The target was a DUF1064 domain-containing protein. The site examined was a helical stretch of its surface and the neighboring loops, including one near the C-terminus.

Target sequence: MRSKFRNKKVELDGHKFDSQAEAKHYWFTLKPQVEAGEITQLELQPRIRCEINGYKICDYLADFRYIDKNTDGRNGAKGCTVIEDVKGYKTDVYRLKKKLVEALYLGSKIVEISPTQYRLMTLPEK

Starting binder sequence: MSEEEKEELEEERWELYVVLYIFVRRLVKALKEAGGGNSKFSKILERIFNIIMMSVYYFLEILVSQ

Structure prediction before any mutation:
């Protein structure tokens, strides 16, 4: 099965992205917030383990994870962990995993990013 | 223009973009709070914010490239 994004490989700041939309989101939206100190601990392609009572249920594979210093978590903690996915289509498995992560990690939230918002933007050449 | 000059201009453009991004982002946050947490209003503001920041990025590219 060929990747939908095989016709253009994107690498920025030493990181390889699976799609133009993921790379554009990093470059135009996340990177300026990291550089200004608005978000911290940015991770690319994190694997989030979901366990109940010591038993592994699944892994949730996200596009980005970071701490947003200006948003409180659902547990009342200062600084919300934000998990982001650049998604055009959502399966039932994805929806179940999302609910599981949100129930297990009350200090976090999952934000879904539409790839269409970046359609007209151009990444820098390098 | 030399490659060094191009890199300096791109750094300047990027620094301006970051400053403007954070400034406008904070204004949008304040407007969302003034709207009392209305989810439809907040989504509209995020859409407008993205359009503004795309326009800012391209405008700065034109200015720096001259």
């Amino acid at each position: 099965m060929r990747s939908k994004f095989r016709n253009k490989k994107v690498e920025l700041d030493g990181h390889k992205f699976d799609s133009q939309a993921e790379a554009k989101h990093y470059w135009f939206t996340l990177k300026p917030q990291v550089e200004a100190g608005e978000i911290t601990q940015l991770e690319l392609q994190p694997r989030i383990r979901c366990e109940i009572n010591g038993y592994k249920i699944c892994d949730y594979l996200a596009d980005f994870r970071y701490i947003d210093k200006n948003t409180d978590g659902r547990n009342g903690a200062k600084g919300c962990t934000v998990i982001e996915d650049v998604k055009g289509y959502k399966t039932d498995v994805y929806r179940l995993k999302k609910k599981l992560v949100e129930a297990l990690y009350l200090g976090s939230k999952i934000v879904e990013i539409s790839p269409t918002q970046y359609r007209l933007m151009t990444l820098p050449e390098k | 223009m030399s490659e060094e000059e191009k890199e300096e201009l791109e750094e300047e453009r990027w620094e301006l973009y970051v400053v403007l991004y954070i400034f406008v982002r904070r204004l949008v946050k304040a407007l969302k709070e003034a709207g009392g947490g209305n989810s439809k209003f907040s989504k509209i503001l995020e859409r407008i914010f993205n359009i503004i920041m795309m326009s800012v990025y391209y405008f700065l590219e034109i200015l720096v490239s001259q």

The starting design, a 66-residue minibinder, had no reliable pose on the target. All structures and changes in binding were computed predictions, and none was checked by experiment. Each trial was compared with the parent sequence, the best design up to that point. Swapped residues belong to the binder, and their contact partners to the target.

## Trial 1

Tyr21→His altered the binder's first helix, where no contacts could yet be assigned. The variant was superior by the score and became the parent sequence. His21 hydrogen-bonded to the target's Phe28 backbone and Gln33 and rested against Thr29 and Pro32. The smaller polar ring probably fitted where tyrosine could not.

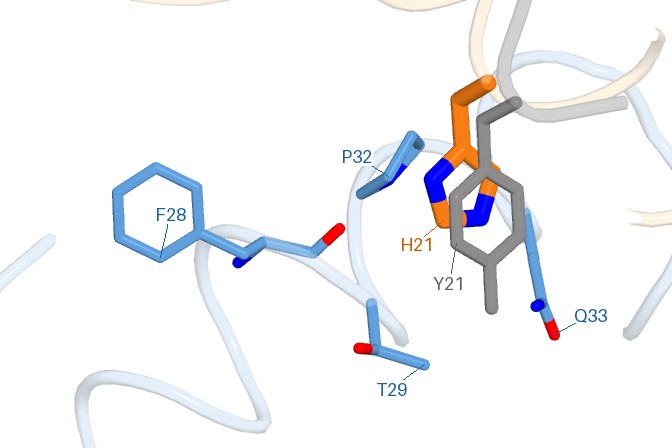
Tyr21→His beside target Phe28, Thr29, Pro32 and Gln33, with the old side chain gray, the new one orange and the target blue. Each close-up shows one of several predicted models, with close polar atoms joined by dashes; only those that persist from model to model count as bonds in the text.

## Trial 2

Trp14→Tyr and Lys32→Glu both lay in the first helix. Trp14 had touched the target's Trp27, Lys31 and Pro32 and hydrogen-bonded to Glu35; Lys32 had no lasting partner. The pair proved superior and was kept. Tyr14 lay against Trp27 and bonded to its backbone, while Glu32 stayed free. The pose shifted, pairing binder Lys29 with target Glu38 and bringing binder Tyr57 to Met121 and Thr122. This reseating may explain the gain, though neither swap was isolated.

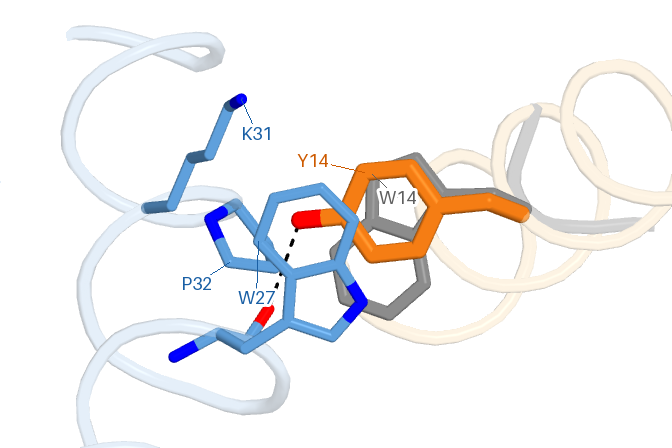
Trp14→Tyr near target Trp27, Lys31 and Pro32, with the old binder superposed on the new pose.

## Trial 3

Arg25→Asn replaced a residue that grazed the target's Gln33, and Asn50→Gln lengthened a second-helix residue hydrogen-bonded to Gln117. The score was essentially unchanged, and the parent sequence stayed. Asn25 remained marginal, and Gln50 touched Gln117 without the bond, suggesting that this bond mattered little.

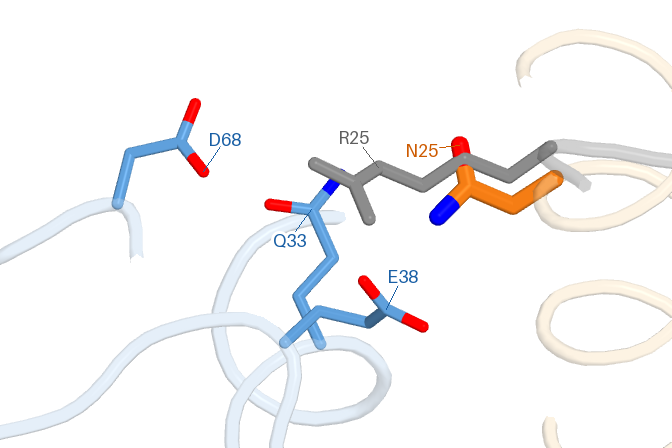
Arg25→Asn near target Gln33, Glu38 and Asp68.

## Trial 4

Asn50→Arg accompanied Tyr58→Ala in the second helix. Asn50 had bonded to the target's Gln117, and Tyr58 had lain against Leu120, bonding to its backbone. The result was level with the parent sequence and was not kept. Arg50 hydrogen-bonded to the target's Thr29 and Gln117, possibly offsetting Ala58's loss of contact.

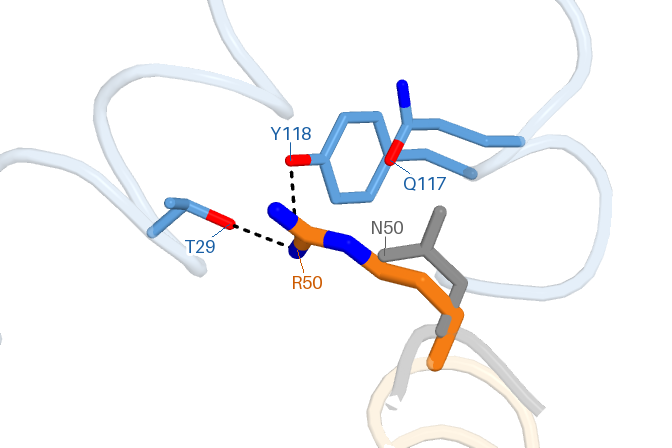
Asn50→Arg near target Thr29, Gln117 and Tyr118.

## Trial 5

Arg25→Lys, Arg26→Met and Tyr57→Ile were combined. Arg25 had skimmed the target's Gln33, Arg26 had formed a salt bridge with Glu38, and Tyr57 had touched Phe28 and Met121 while bonding to the Thr122 backbone. By the score, the variant was far inferior, and no dependable pose remained. Removing a charge pair and an aromatic contact together may have been too costly.

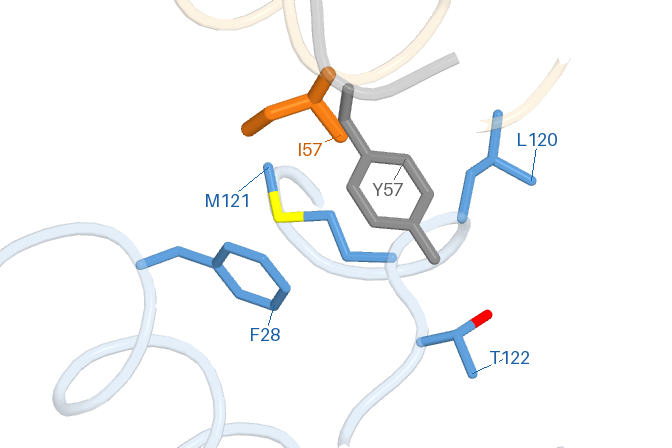
Tyr57→Ile near target Phe28, Leu120, Met121 and Thr122.

## Trial 6

The swaps were Tyr17→Asp, Ile22→Thr, Arg26→Asn and Tyr57→Phe. Both tyrosines had contacted the target's Phe28 and Met121 and made backbone hydrogen bonds; Ile22 had touched Ala36, and Arg26 had paired with Glu38. This set was markedly inferior, with no reliable placement. Aspartate would suit the nonpolar patch poorly, but its effect could not be separated from the others.

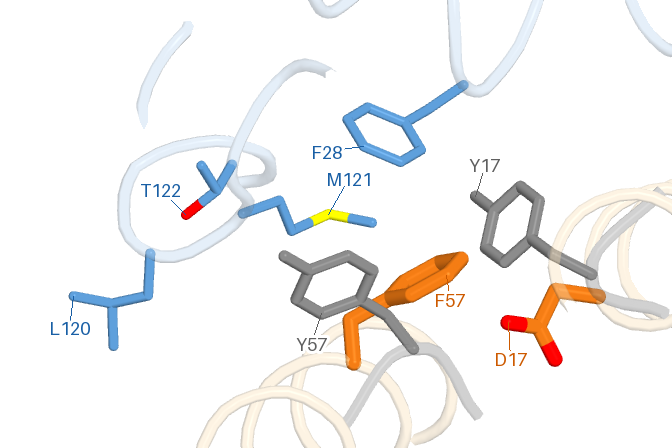
Tyr57→Phe and Tyr17→Asp near target Phe28, Leu120, Met121 and Thr122, superposed on the parent pose.

## Trial 7

Tyr17→Phe removed a hydroxyl from a residue bonded to the target's Phe28 backbone. It came with Arg25→Lys, at the fringe near Gln33, and Lys29→Leu, at a salt bridge to Glu38. The score placed the variant as inferior. Phe17 still touched Phe28 but lost the bond and its Met121 contact, Lys25 stayed marginal, and Leu29 met Asn70. The lost polar links plausibly contributed.

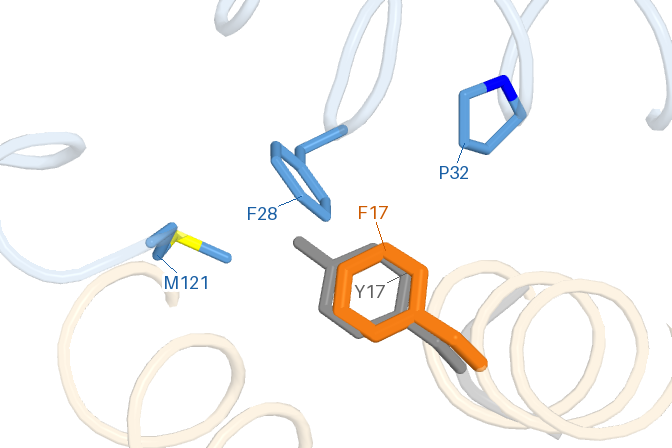
Tyr17→Phe near target Phe28, Pro32 and Met121.

## Trial 8

Lys6→Arg, away from the interface, joined Ile22→Val, against the target's Ala36, and Tyr57→Ile, against Phe28, Met121 and Thr122. The combination was inferior. Arg6 stayed free, and Val22 touched Ala36 and Glu38. Ile57 kept the nonpolar contacts but lost the Thr122 backbone bond, and binder His21 lost its bond to Phe28. Added contacts elsewhere apparently did not compensate.

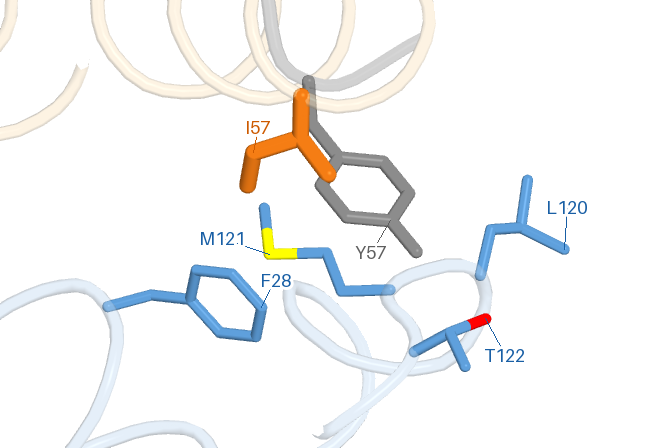
Tyr57→Ile beside target Phe28, Leu120, Met121 and Thr122.

## Trial 9

Ile51→Lys changed a second-helix residue with no persistent target contact. It made no appreciable difference to the score and was dropped. Lys51 also found no partner. The salt bridge from binder Lys29 to target Glu38 disappeared, suggesting that it was dispensable.

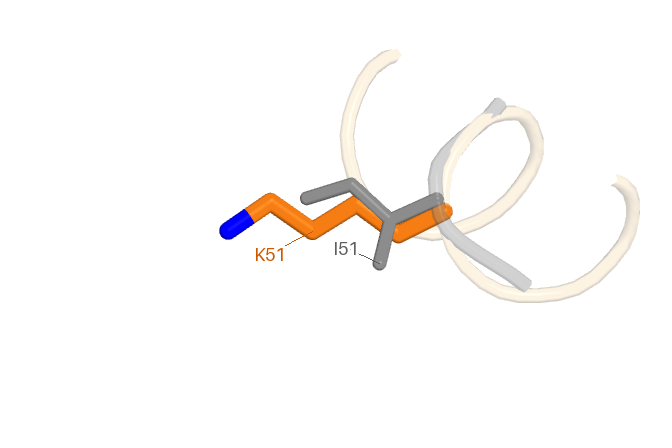
Ile51→Lys, with no target residue near enough to draw.

## Trial 10

His21→Ala shortened the residue lodged among the target's Phe28, Thr29, Pro32 and Gln33, while Lys29→Asn replaced a partner of Glu38. The variant scored as far inferior. Ala21 only brushed Pro32, and Asn29 scarcely reached Glu38 and Asn70. Since the salt bridge had lapsed harmlessly in trial 9, losing histidine's bonds and bulk was the likelier cause.

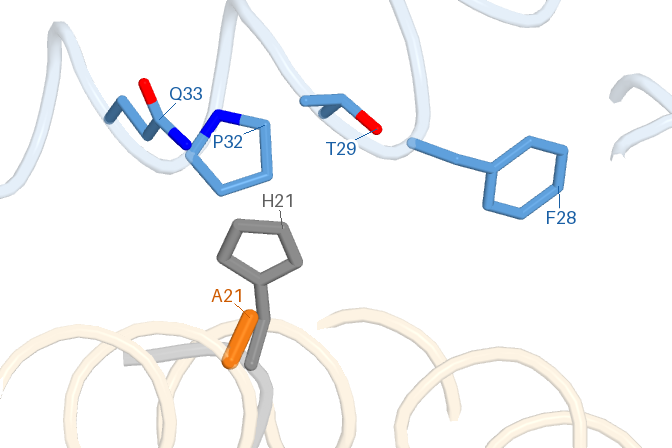
His21→Ala near target Phe28, Thr29, Pro32 and Gln33.

## Trial 11

Ser39→Pro, Asn50→Phe and Tyr57→Trp lay in the second helix. Ser39 had no partner, Asn50 had bonded to the target's Gln117, and Tyr57 had contacted Phe28, Met121 and Thr122. Superior by the score, this variant became the parent sequence. Pro39 stayed free, Phe50 covered Gln117 and Tyr118, and Trp57 added Pro124 to tyrosine's contacts. Binder Met54 also reached Leu120 and Met121. Broader coverage of the C-terminal loop probably outweighed the loss of binder Arg26's salt bridge.

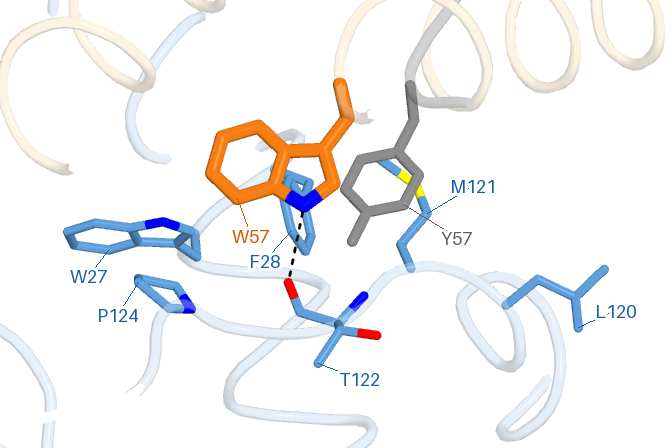
Tyr57→Trp near target Trp27, Phe28, Leu120, Met121, Thr122 and Pro124.

## Trial 12

Tyr17→Val, Phe50→Leu and Tyr58→Trp changed three aromatic residues. Tyr17 had engaged the target's Phe28 and Met121, Phe50 had covered Gln117 and Tyr118, and Tyr58 had touched Leu120 and Met121 while hydrogen-bonding to Leu120 and Thr122. The outcome was strongly inferior, and the pose became uncertain. Losing two rings and both tyrosine hydroxyls likely removed too much support.

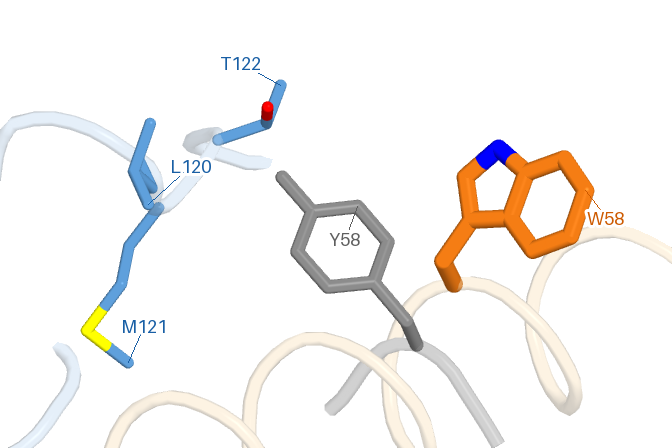
Tyr58→Trp near target Leu120, Met121 and Thr122.

## Trial 13

Glu3→Gln, Tyr14→Pro and Ile22→Val fell in the first helix. Glu3 had grazed the target's Lys126, Tyr14 had engaged Trp27 and Lys31, and Ile22 had touched Ala36. The design was far inferior and could not be placed reliably. Proline was the main suspect, since it disrupts helices and could not make tyrosine's hydrogen bond.

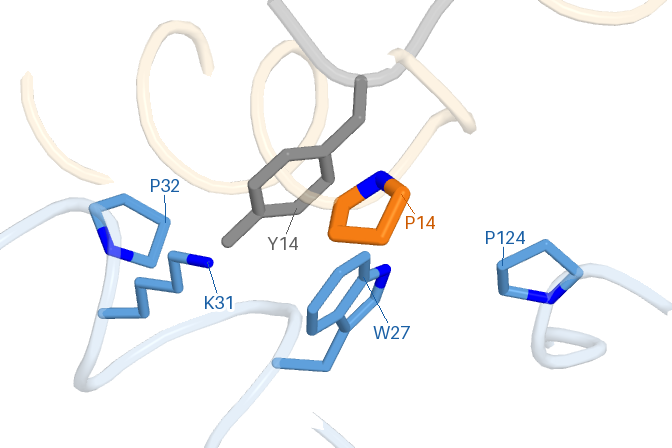
Tyr14→Pro near target Trp27, Lys31, Pro32 and Pro124, superposed on the parent pose.

## Trial 14

Lys29→Arg replaced a residue that now only brushed the target's Asn70. The score was comparable, so the parent sequence stood. Arg29 touched Asn70 and formed a salt bridge with Glu38. Charge pairs exposed to water often add little, which may have applied here.

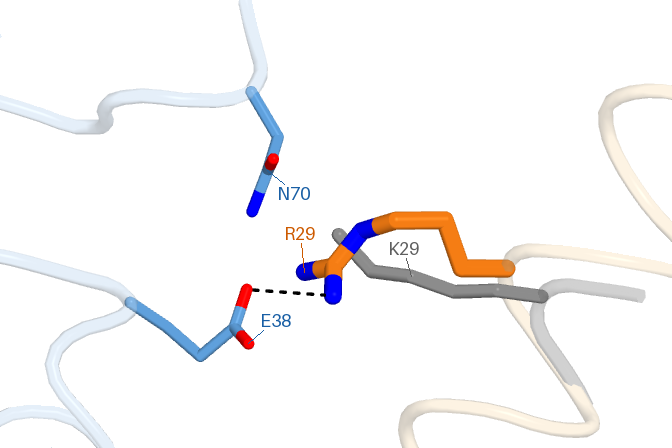
Lys29→Arg near target Glu38 and Asn70.

## Trial 15

His21→Asn changed a residue that, in this parent sequence, rested on the target's Pro32. Neither superior nor inferior, the swap was not kept. Asn21 retained that contact and hydrogen-bonded to the Phe28 backbone, so a compact polar side chain appeared sufficient.

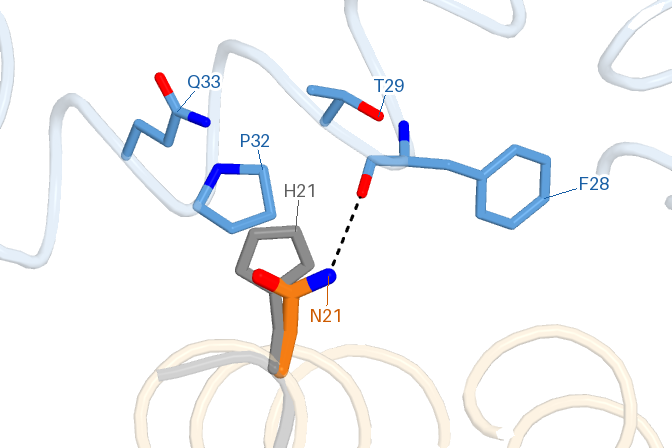
His21→Asn near target Phe28, Thr29, Pro32 and Gln33.

## Trial 16

Tyr14→Ser was paired with Phe50→Tyr. Tyr14 had lain against the target's Trp27 and Lys31, bonding to the Trp27 backbone, and Phe50 had covered Gln117 and Tyr118. The pair was substantially inferior. Ser14 hardly reached Trp27, whereas Tyr50 kept its contacts and added a bond to Gln117. The missing ring at position 14 was therefore the more probable cause.

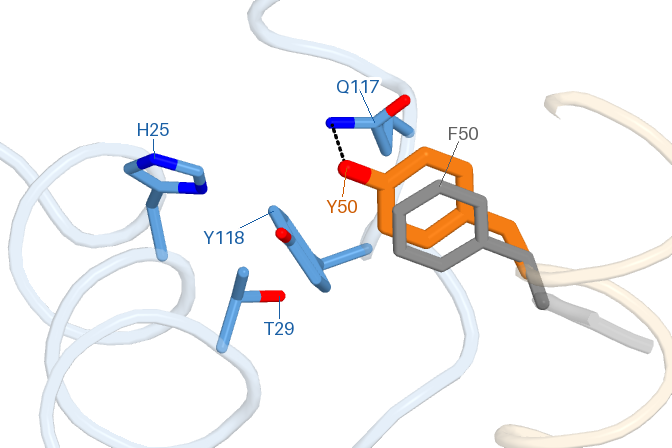
Phe50→Tyr near target His25, Thr29, Gln117 and Tyr118.

## Trial 17

The swaps were Glu7→Met, Glu10→Asn, Lys29→Arg and Met54→Gln. Glu7 had no partner, Glu10 had touched the target's Pro124, Lys29 had skimmed Asn70, and Met54 had rested on Leu120 and Met121. The variant was superior by the score and became the parent sequence. Asn10 added a bond to the Glu125 backbone, Arg29 paired with Glu38, Gln54 kept methionine's contacts, and Met7 stayed free. Arg29 alone had been neutral, so the gain presumably needed at least one other swap.

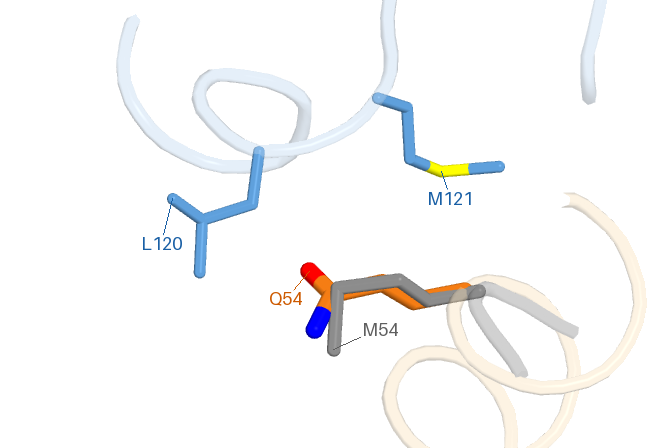
Met54→Gln near target Leu120 and Met121.

## Trial 18

Asn10→Glu reverted the residue touching the target's Pro124 and bonded to Glu125; Arg13→Lys and Ser42→Ala altered residues without partners. The score barely moved, and the parent sequence was retained. Glu10 lost the bond and only grazed Pro124, while Lys13 and Ala42 stayed free. The Glu125 bond thus seemed nonessential, leaving the previous gain unexplained by the contacts.

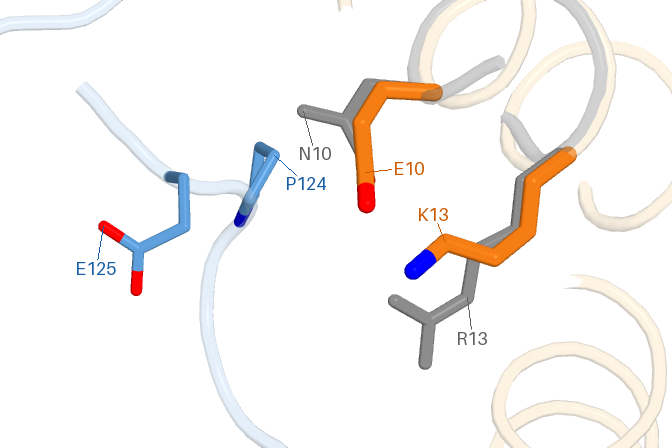
Asn10→Glu and Arg13→Lys near target Pro124 and Glu125.

The best design came from trial 17 and carried the swaps of trials 1, 2, 11 and 17. It was far superior to the start by the score, with a confidently predicted interface.

Final binder sequence: MSEEEKMELNEERYELYVVLHIFVRRLVRALEEAGGGNPKFSKILERIFFIIMQSVWYFLEILVSQ

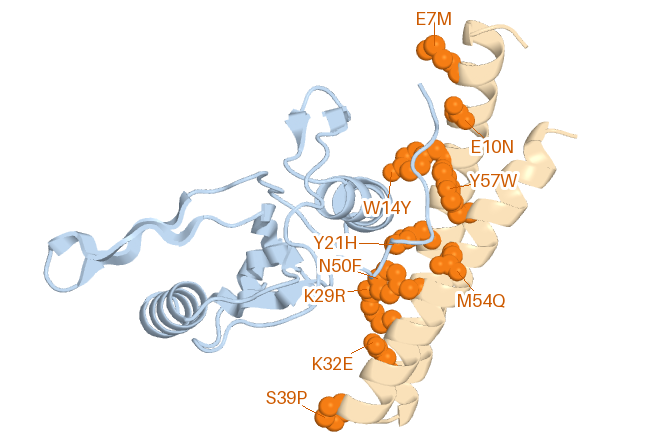
The final complex, with the target pale blue, the binder pale orange and side chains differing from the start as orange spheres.

Along the target's helical stretch, the predictions favored side chains that combined surface contact with hydrogen bonds to the backbone: binder Tyr14 at Trp27, Tyr17 at Phe28, and a compact polar His or Asn at position 21. Binder Val18 and Ile22 supplied nonpolar contacts to Pro32 and Ala36. At the C-terminal loop, the favored design placed aromatic Phe50 against Gln117 and Tyr118, and Trp57 and Tyr58 around Met121, both bonding to the Thr122 backbone. Positions 10, 50 and 54 accepted varied chemistry, and salt bridges to the target's Glu38 appeared optional.

The predictions disfavored tyrosine at binder position 21. Designs with alanine there, serine or proline at 14, or replacements lacking the tyrosine hydroxyl at 17 or the backbone bond at 57 also fared poorly, although those swaps were only tested in combination.